# A minibinder against peptide deformylase from Chlamydiota

Target sequence: MILPLVYYGNAILRTRSKEVLEINTEIKQLIADMVETMDSNNGVGLAAIQVGKPLRIFIVRPLLEKENTETYLGEVEVYINPKILKITSETDIMSEGCLSLPQLHSDVERPIAIQIEALDINGKKISKKLEGFHARELMHENDHLNGVLFIDRLTAKKRKEVEPQLKEIKEKYN

Starting binder sequence: VRRALFESFEEADEEYRRAEEEFGGYIEEIKEALRRGDREEAVRILNEAAKEAKDAREAEVLKAFVLGDLFGG

Predicted structure:
Amino acid sequence: MILPLVYYGNAILRTRSKEVLEINTEIKQLIADMVETMDSNNGVGLAAIQVGKPLRIFIVRPLLEKENTETYLGEVEVYINPKILKITSETDIMSEGCLSLPQLHSDVERPIAIQIEALDINGKKISKKLEGFHARELMHENDHLNGVLFIDRLTAKKRKEVEPQLKEIKEKYN
Amino acid sequence: VRRALFESFEEADEEYRRAEEEFGGYIEEIKEALRRGDREEAVRILNEAAKEAKDAREAEVLKAFVLGDLFGG
């Protein structure tokens, strides 16, 4: 089922999400609904808080590269109770957007690479070292679990520049 | 660990603006595909545009620009 998105201006987006204690049928159904909701909105990442569920779950549909630099959409990855263990000191700057902030994009500085642990949908522990766009997708979604939006990571100049659009989003969707 | 694409926000802003100007036709086709809900077509068009890039860096900048429209989180 496609679930309603939560938009910027709703205080729930600033909530610290709680750990999942049991991966039961309700959790698996929520994840399936999140995938449908993300895909129907052309997203490549979604956190449970963005559909009004303050649980430590996010999904990504990673953007991967083949030989010859061809980009493709991968299979959905599920992260339950994720924990970023390490980040690089080296950073990169890339444009980010968010389904909860429609049509708003700005450049965000983040670490180039991470090491992350989580549970998959079957409760199995996973551990990954990721870099580039894939790592950035995970860091973006992990921020949502801590009530952090990408606009919180902008420079003061960029943050001021997007203020008119933020006001429009808050008025339109709340 | 891959190398940083941009060393400053000023460089990122300029390079993104340049890519939007140079690849405007492709970017509009990508936006139209996304409006139809066709992310696979949007990625296919992105790959076509990247083949027209003068070098690997220009292709990476274009991909970084377009991926902002695909972020949903």

The site centered on a cleft in the deformylase, bordered by the loops carrying Val44 and Gly97 and the helix carrying Phe133 and His140. The 73-residue binder began with its C-terminal tail in this cleft, its N-terminal region along the target strands bearing Asp92 and Asp107, and its second helix against target Thr71.

Every structure and outcome here came from computation, not measurement. Each candidate was made from the running best, initially the starting binder, and compared with it.

## The N-terminal loop and first helix

The first candidate was L5F/F9W. Binder Leu5 had hydrogen-bonded through its backbone to target Asp92, and Phe9 had rested on target Ile93, Asp107 and Thr155. Predicted binding came out far weaker than for the running best. Trp9 also reached target Glu109 and Lys158, but binder positions 5 and 6 both lost their backbone bonds to Asp92. The added bulk may have displaced the loop, though neither swap could be blamed alone.

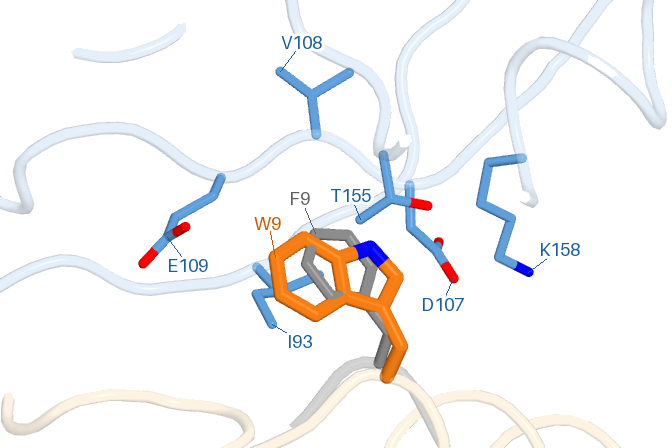
F9W beside target Ile93, Asp107, Glu109 and Lys158, with the old side chain gray, the new one orange and target residues blue. Throughout, dashed lines are the polar contacts of just the one model drawn; the description keeps to bonds found in a majority of the models.

In A4Y/S8L, binder Ala4 had only grazed target Thr91, Asp92 and Ile112, and Ser8 had grazed target Ile93. The computed effect on binding was strongly unfavorable. Neither new residue could be placed with confidence, so the cause remained unclear.

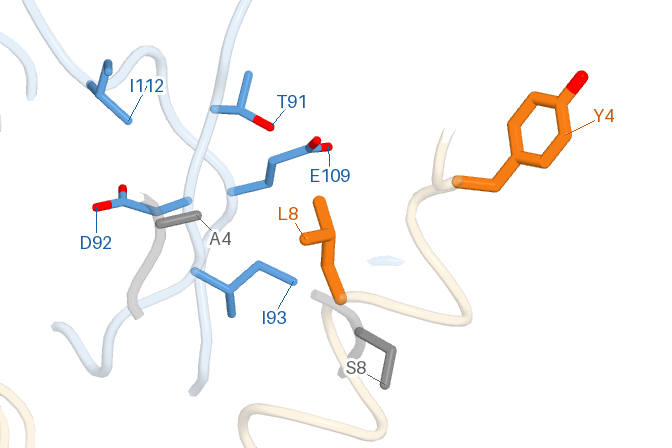
A4Y/S8L near target Thr91, Asp92, Ile93 and Ile112.

A12K replaced an alanine in light contact with target Ile93 and Asp107. The predicted verdict on binding was steady, and the swap was not kept. Lys12 formed a salt bridge with Asp107, while binder Asp13 lost its own with target Lys158 and binder Tyr16 lost contacts. Gains and losses may have canceled.

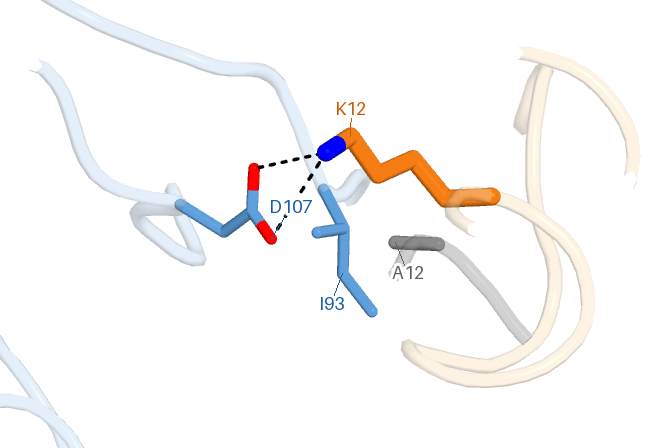
A12K beside target Ile93 and Asp107.

## The cleft and the neighboring Asn42 loop

L34Y/F71L altered binder Leu34, which had packed against target Asn42 and bonded to it through the backbone, and Phe71, which had lain on target Gly97. The modelled complex seemed more loosely bound. Tyr34 added a hydrogen bond to the Asn42 backbone, and Leu71 moved against target Val44, Glu96, Glu137 and His140. Packing slipped in all three binder helices, but the two swaps' shares could not be separated.

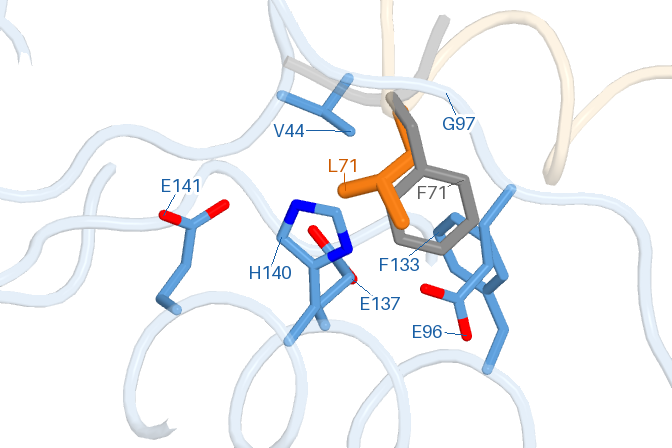
F71L among target Val44, Glu96, Gly97, Glu137 and His140.

G73M changed the binder's terminal glycine, whose backbone had hydrogen-bonded to target Gln50, His140 and His144. Predicted binding moved upward, and this candidate became the running best. Met73 exchanged those bonds for a backbone bond with target Gly97 and packed against target Glu96, Phe133, Arg136 and His140. Its flexible, nonpolar side chain probably filled space that glycine had left empty.

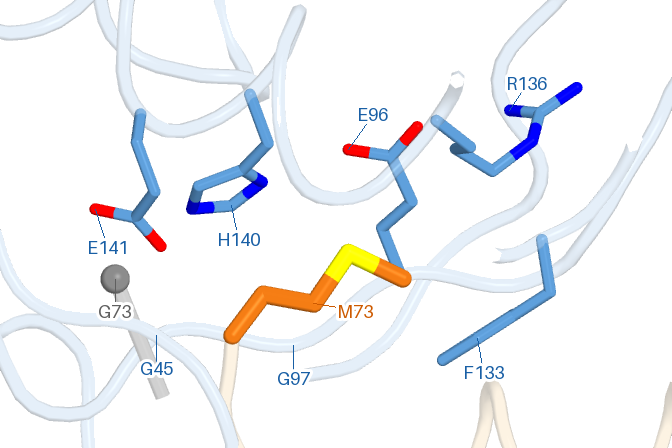
G73M among target Glu96, Gly97, Phe133, Arg136 and His140.

F71G removed the binder ring that now rested on target Val44. The expected strength of binding shrank sharply. Gly71 scarcely reached the target's Asn42–Val44 stretch, and binder Met73 lost contact with target Arg136. The ring had likely both covered nonpolar surface and steadied the tail, which glycine would leave more mobile.

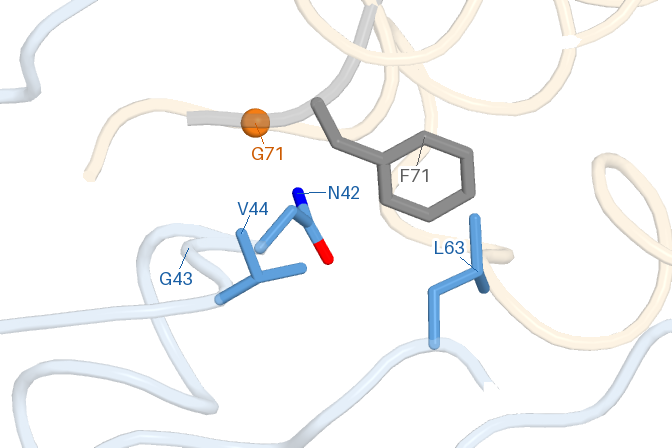
F71G near target Asn42, Gly43, Val44 and Leu63.

M73L exchanged the methionine lodged against target Glu96, Phe133, Arg136 and His140. Predicted binding came out about equal to the running best, and methionine stayed. Leu73 retained the backbone bond with target Gly97 and all the packing except that on Arg136. Nonpolar bulk thus appeared to matter more than methionine's particular shape.

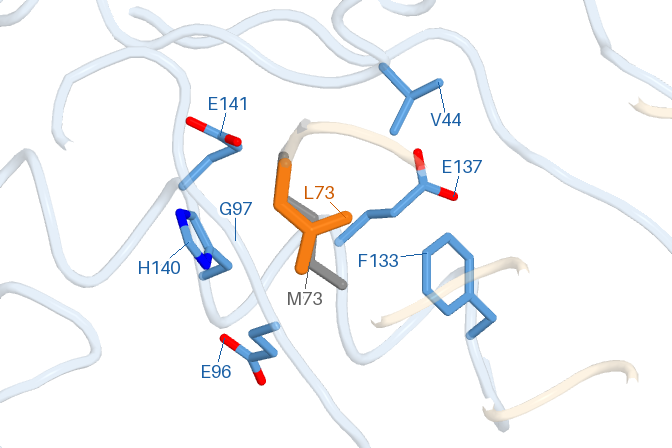
M73L among target Glu96, Gly97, Phe133 and His140.

L34Y then came alone, replacing the leucine whose backbone bonded to target Asn42. Its computed effect on binding was unfavorable. Tyr34 packed on Asn42 and bonded to that residue's backbone, but the original bond disappeared, as did one from binder Tyr16 to target Ser95. The result suggested that L34Y could have contributed to the earlier decline with F71L.

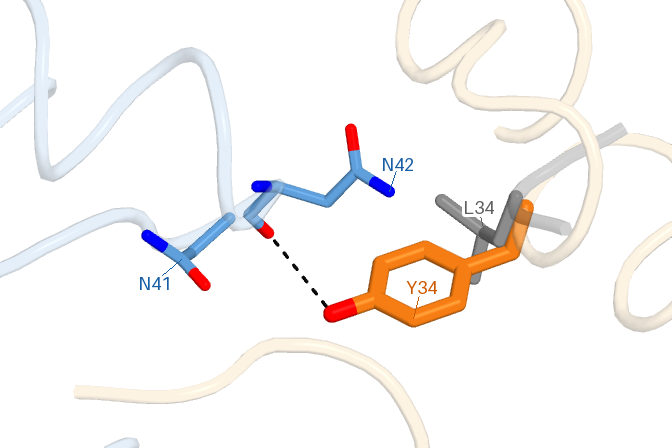
L34Y beside target Asn41 and Asn42.

L34V put a smaller, branched side chain at the same contact with target Asn42. The predicted verdict was that binding worsened. Val34 kept the backbone bond and packed on Asn42, so the contacts offered little explanation. Leucine may have suited the binder's own helix better than either valine or tyrosine.

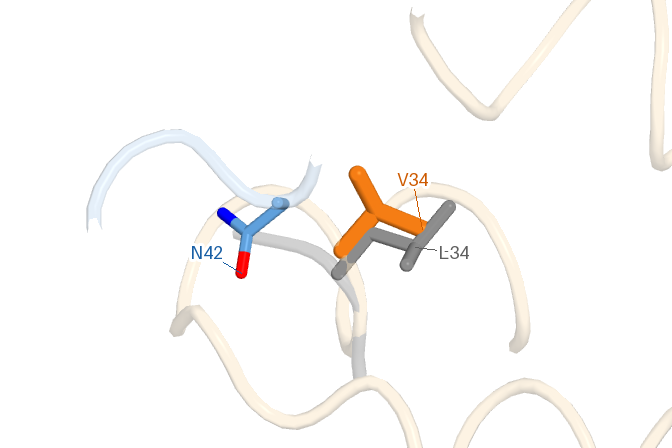
L34V beside target Asn42.

L70M changed a residue in the binder's third helix that had no consistent target contact. The modelled complex seemed just as tightly bound, and the swap was set aside. Met70 only brushed target His105, probably too lightly to matter.

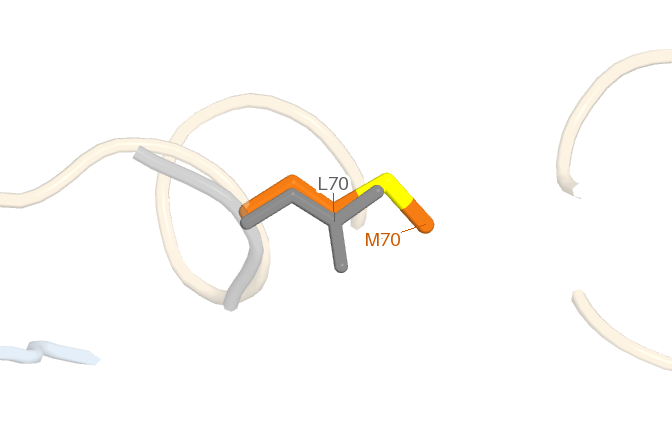
L70M, with no target residue near enough to be drawn.

M73S shortened the side chain that sat against target Glu96, Phe133, Arg136 and His140. The direction of predicted binding was downward. Ser73 made backbone bonds with target Gln50 and Leu99, but lost the bond with target Gly97 and packed only on His140. Like glycine, serine seemed too small for the space that methionine and leucine occupied.

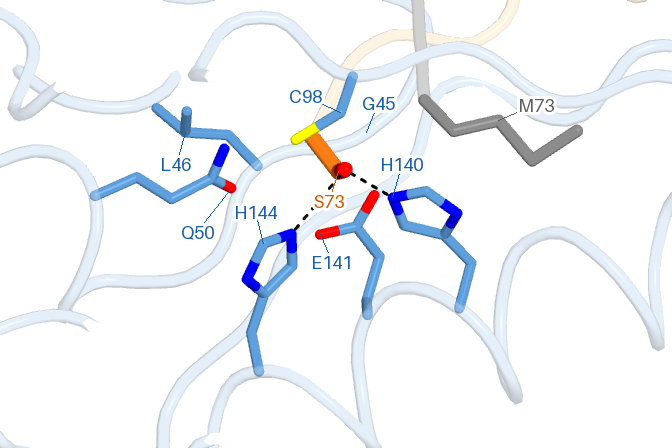
M73S near target Gln50, Cys98, His140 and His144.

In D69T/G72P, binder Asp69 had hydrogen-bonded to target Ser95 and His105 and packed on the latter, while Gly72 had shared a backbone bond with target Val44. The expected strength of binding grew, making this the running best. Thr69 kept only the His105 packing. Pro72 preserved the Val44 bond and settled against target Cys98 and Leu99, while binder Phe71 gained target Leu63. Proline may have stiffened the tail while adding nonpolar contact, but neither swap was tested alone.

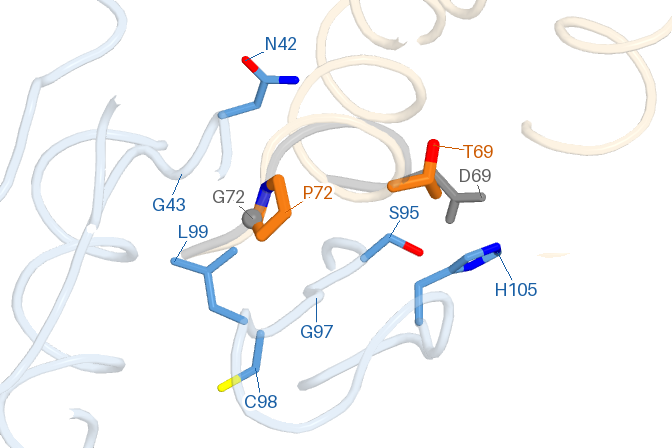
D69T/G72P near target Ser95, Cys98, Leu99 and His105.

## The strands flanking the cleft

E7K/S8T changed binder Glu7, which had no lasting target contact, and Ser8, which skimmed target Ile93. Predicted binding came out about level with the running best, which was retained. Both new residues only skimmed Ile93, so even the charge reversal apparently had little to act on.

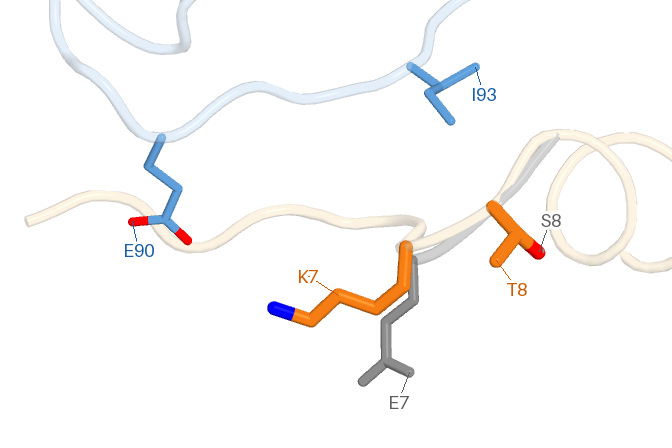
E7K/S8T near target Glu90 and Ile93.

R2Y replaced an arginine that had lain across target Ile112, Glu131 and Gly132, its backbone bonded to Glu131. The computed effect on binding was neutral, and arginine stayed. Tyr2 kept these contacts and added packing and a hydrogen bond with target Asp92. A positive charge therefore seemed dispensable here.

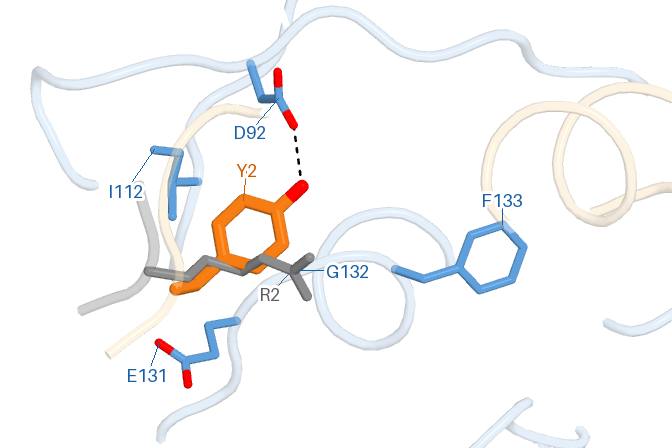
R2Y beside target Asp92, Ile112, Glu131 and Gly132.

R2W/N47L changed that same arginine along with binder Asn47, which had packed on target Glu70 and Thr71 and bonded to the Thr71 backbone. In the prediction, binding worsened. Trp2 lost the Glu131 bond and the Gly132 contact, Leu47 merely rested on Thr71, and binder Lys63 lost its bond to the backbone of target Thr69. The missing hydrogen bonds were a plausible cause, though either swap could have been responsible.

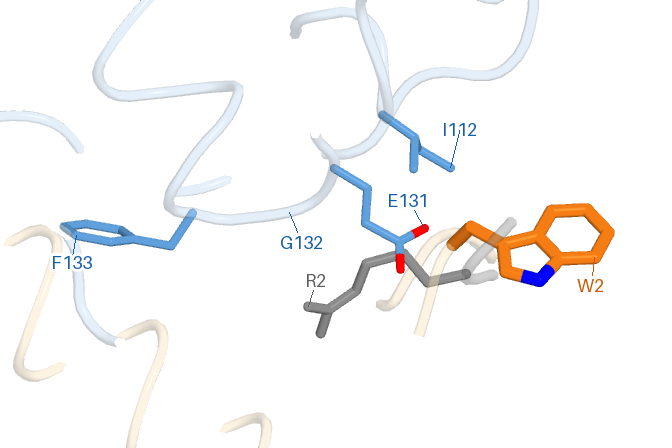
R2W beside target Ile112, Glu131 and Gly132.

In F9Y/L67K, binder Phe9 had packed on target Ile93, Asp107 and Thr155, and Leu67 on target Leu63 and Phe133. The modelled complex seemed as tightly bound as before, and the pair was not adopted. Both positions kept their packing, and Tyr9 added a bond to the backbone of target Glu109. Lysine's hydrocarbon stem may have stood in for leucine, although opposing effects of the two swaps remained possible.

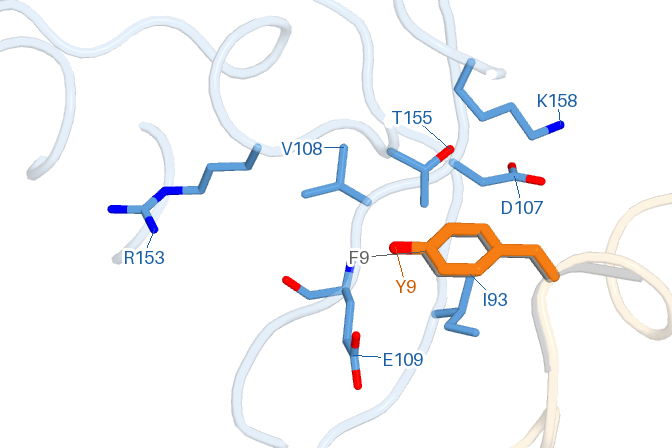
F9Y among target Ile93, Asp107, Glu109 and Thr155.

V43I enlarged a valine in the binder's second helix that had touched target Thr71. Predicted binding moved in neither direction, so valine remained. Ile43 also reached target Leu63 and Leu73, and binder Lys51 formed a salt bridge with target Glu70. The contacts did not explain why these additions brought no gain.

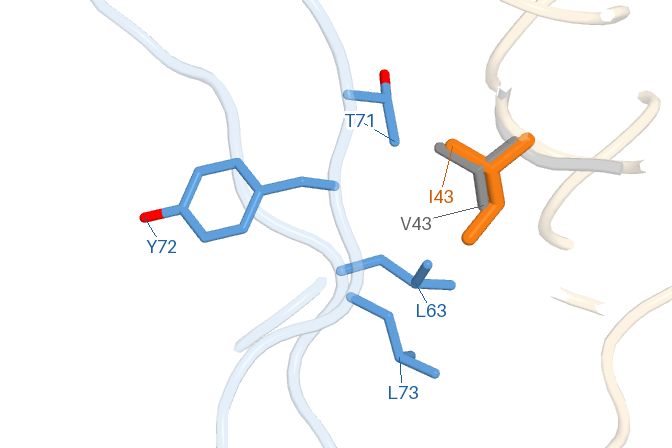
V43I beside target Leu63, Thr71 and Leu73.

## The interface as a whole

The best design carried D69T/G72P/G73M. Its interface was modelled with confidence, and its predicted binding was far stronger than the starting binder's.

Final binder sequence: VRRALFESFEEADEEYRRAEEEFGGYIEEIKEALRRGDREEAVRILNEAAKEAKDAREAEVLKAFVLGTLFPM

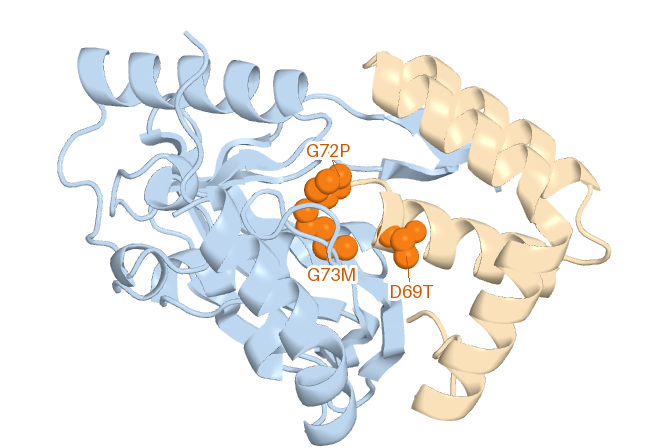
The final complex, with the target pale blue, the binder pale orange and the side chains that differ from the start shown as orange spheres.

The predictions favored a binder whose tail filled the cleft with nonpolar side chains. Position 73 called for methionine or leucine against target Phe133 and His140, and position 71 did far better with phenylalanine than glycine against target Val44. Pro72, on target Cys98 and Leu99, was favored in combination with Thr69.

Outside the cleft, the predictions favored keeping binder Leu34 at target Asn42. The better models also preserved the bonds from the binder's N-terminal backbone to target Asp92 and Glu131, and from binder Asn47 to target Thr71. Position 2 accepted arginine or tyrosine, and position 43 valine or isoleucine, but extra peripheral contacts brought no clear benefit. The changes to avoid were small residues at binder positions 71 and 73, tyrosine or valine at 34, and the pairs L5F/F9W, A4Y/S8L and R2W/N47L, each of which added bulk to the N-terminal region.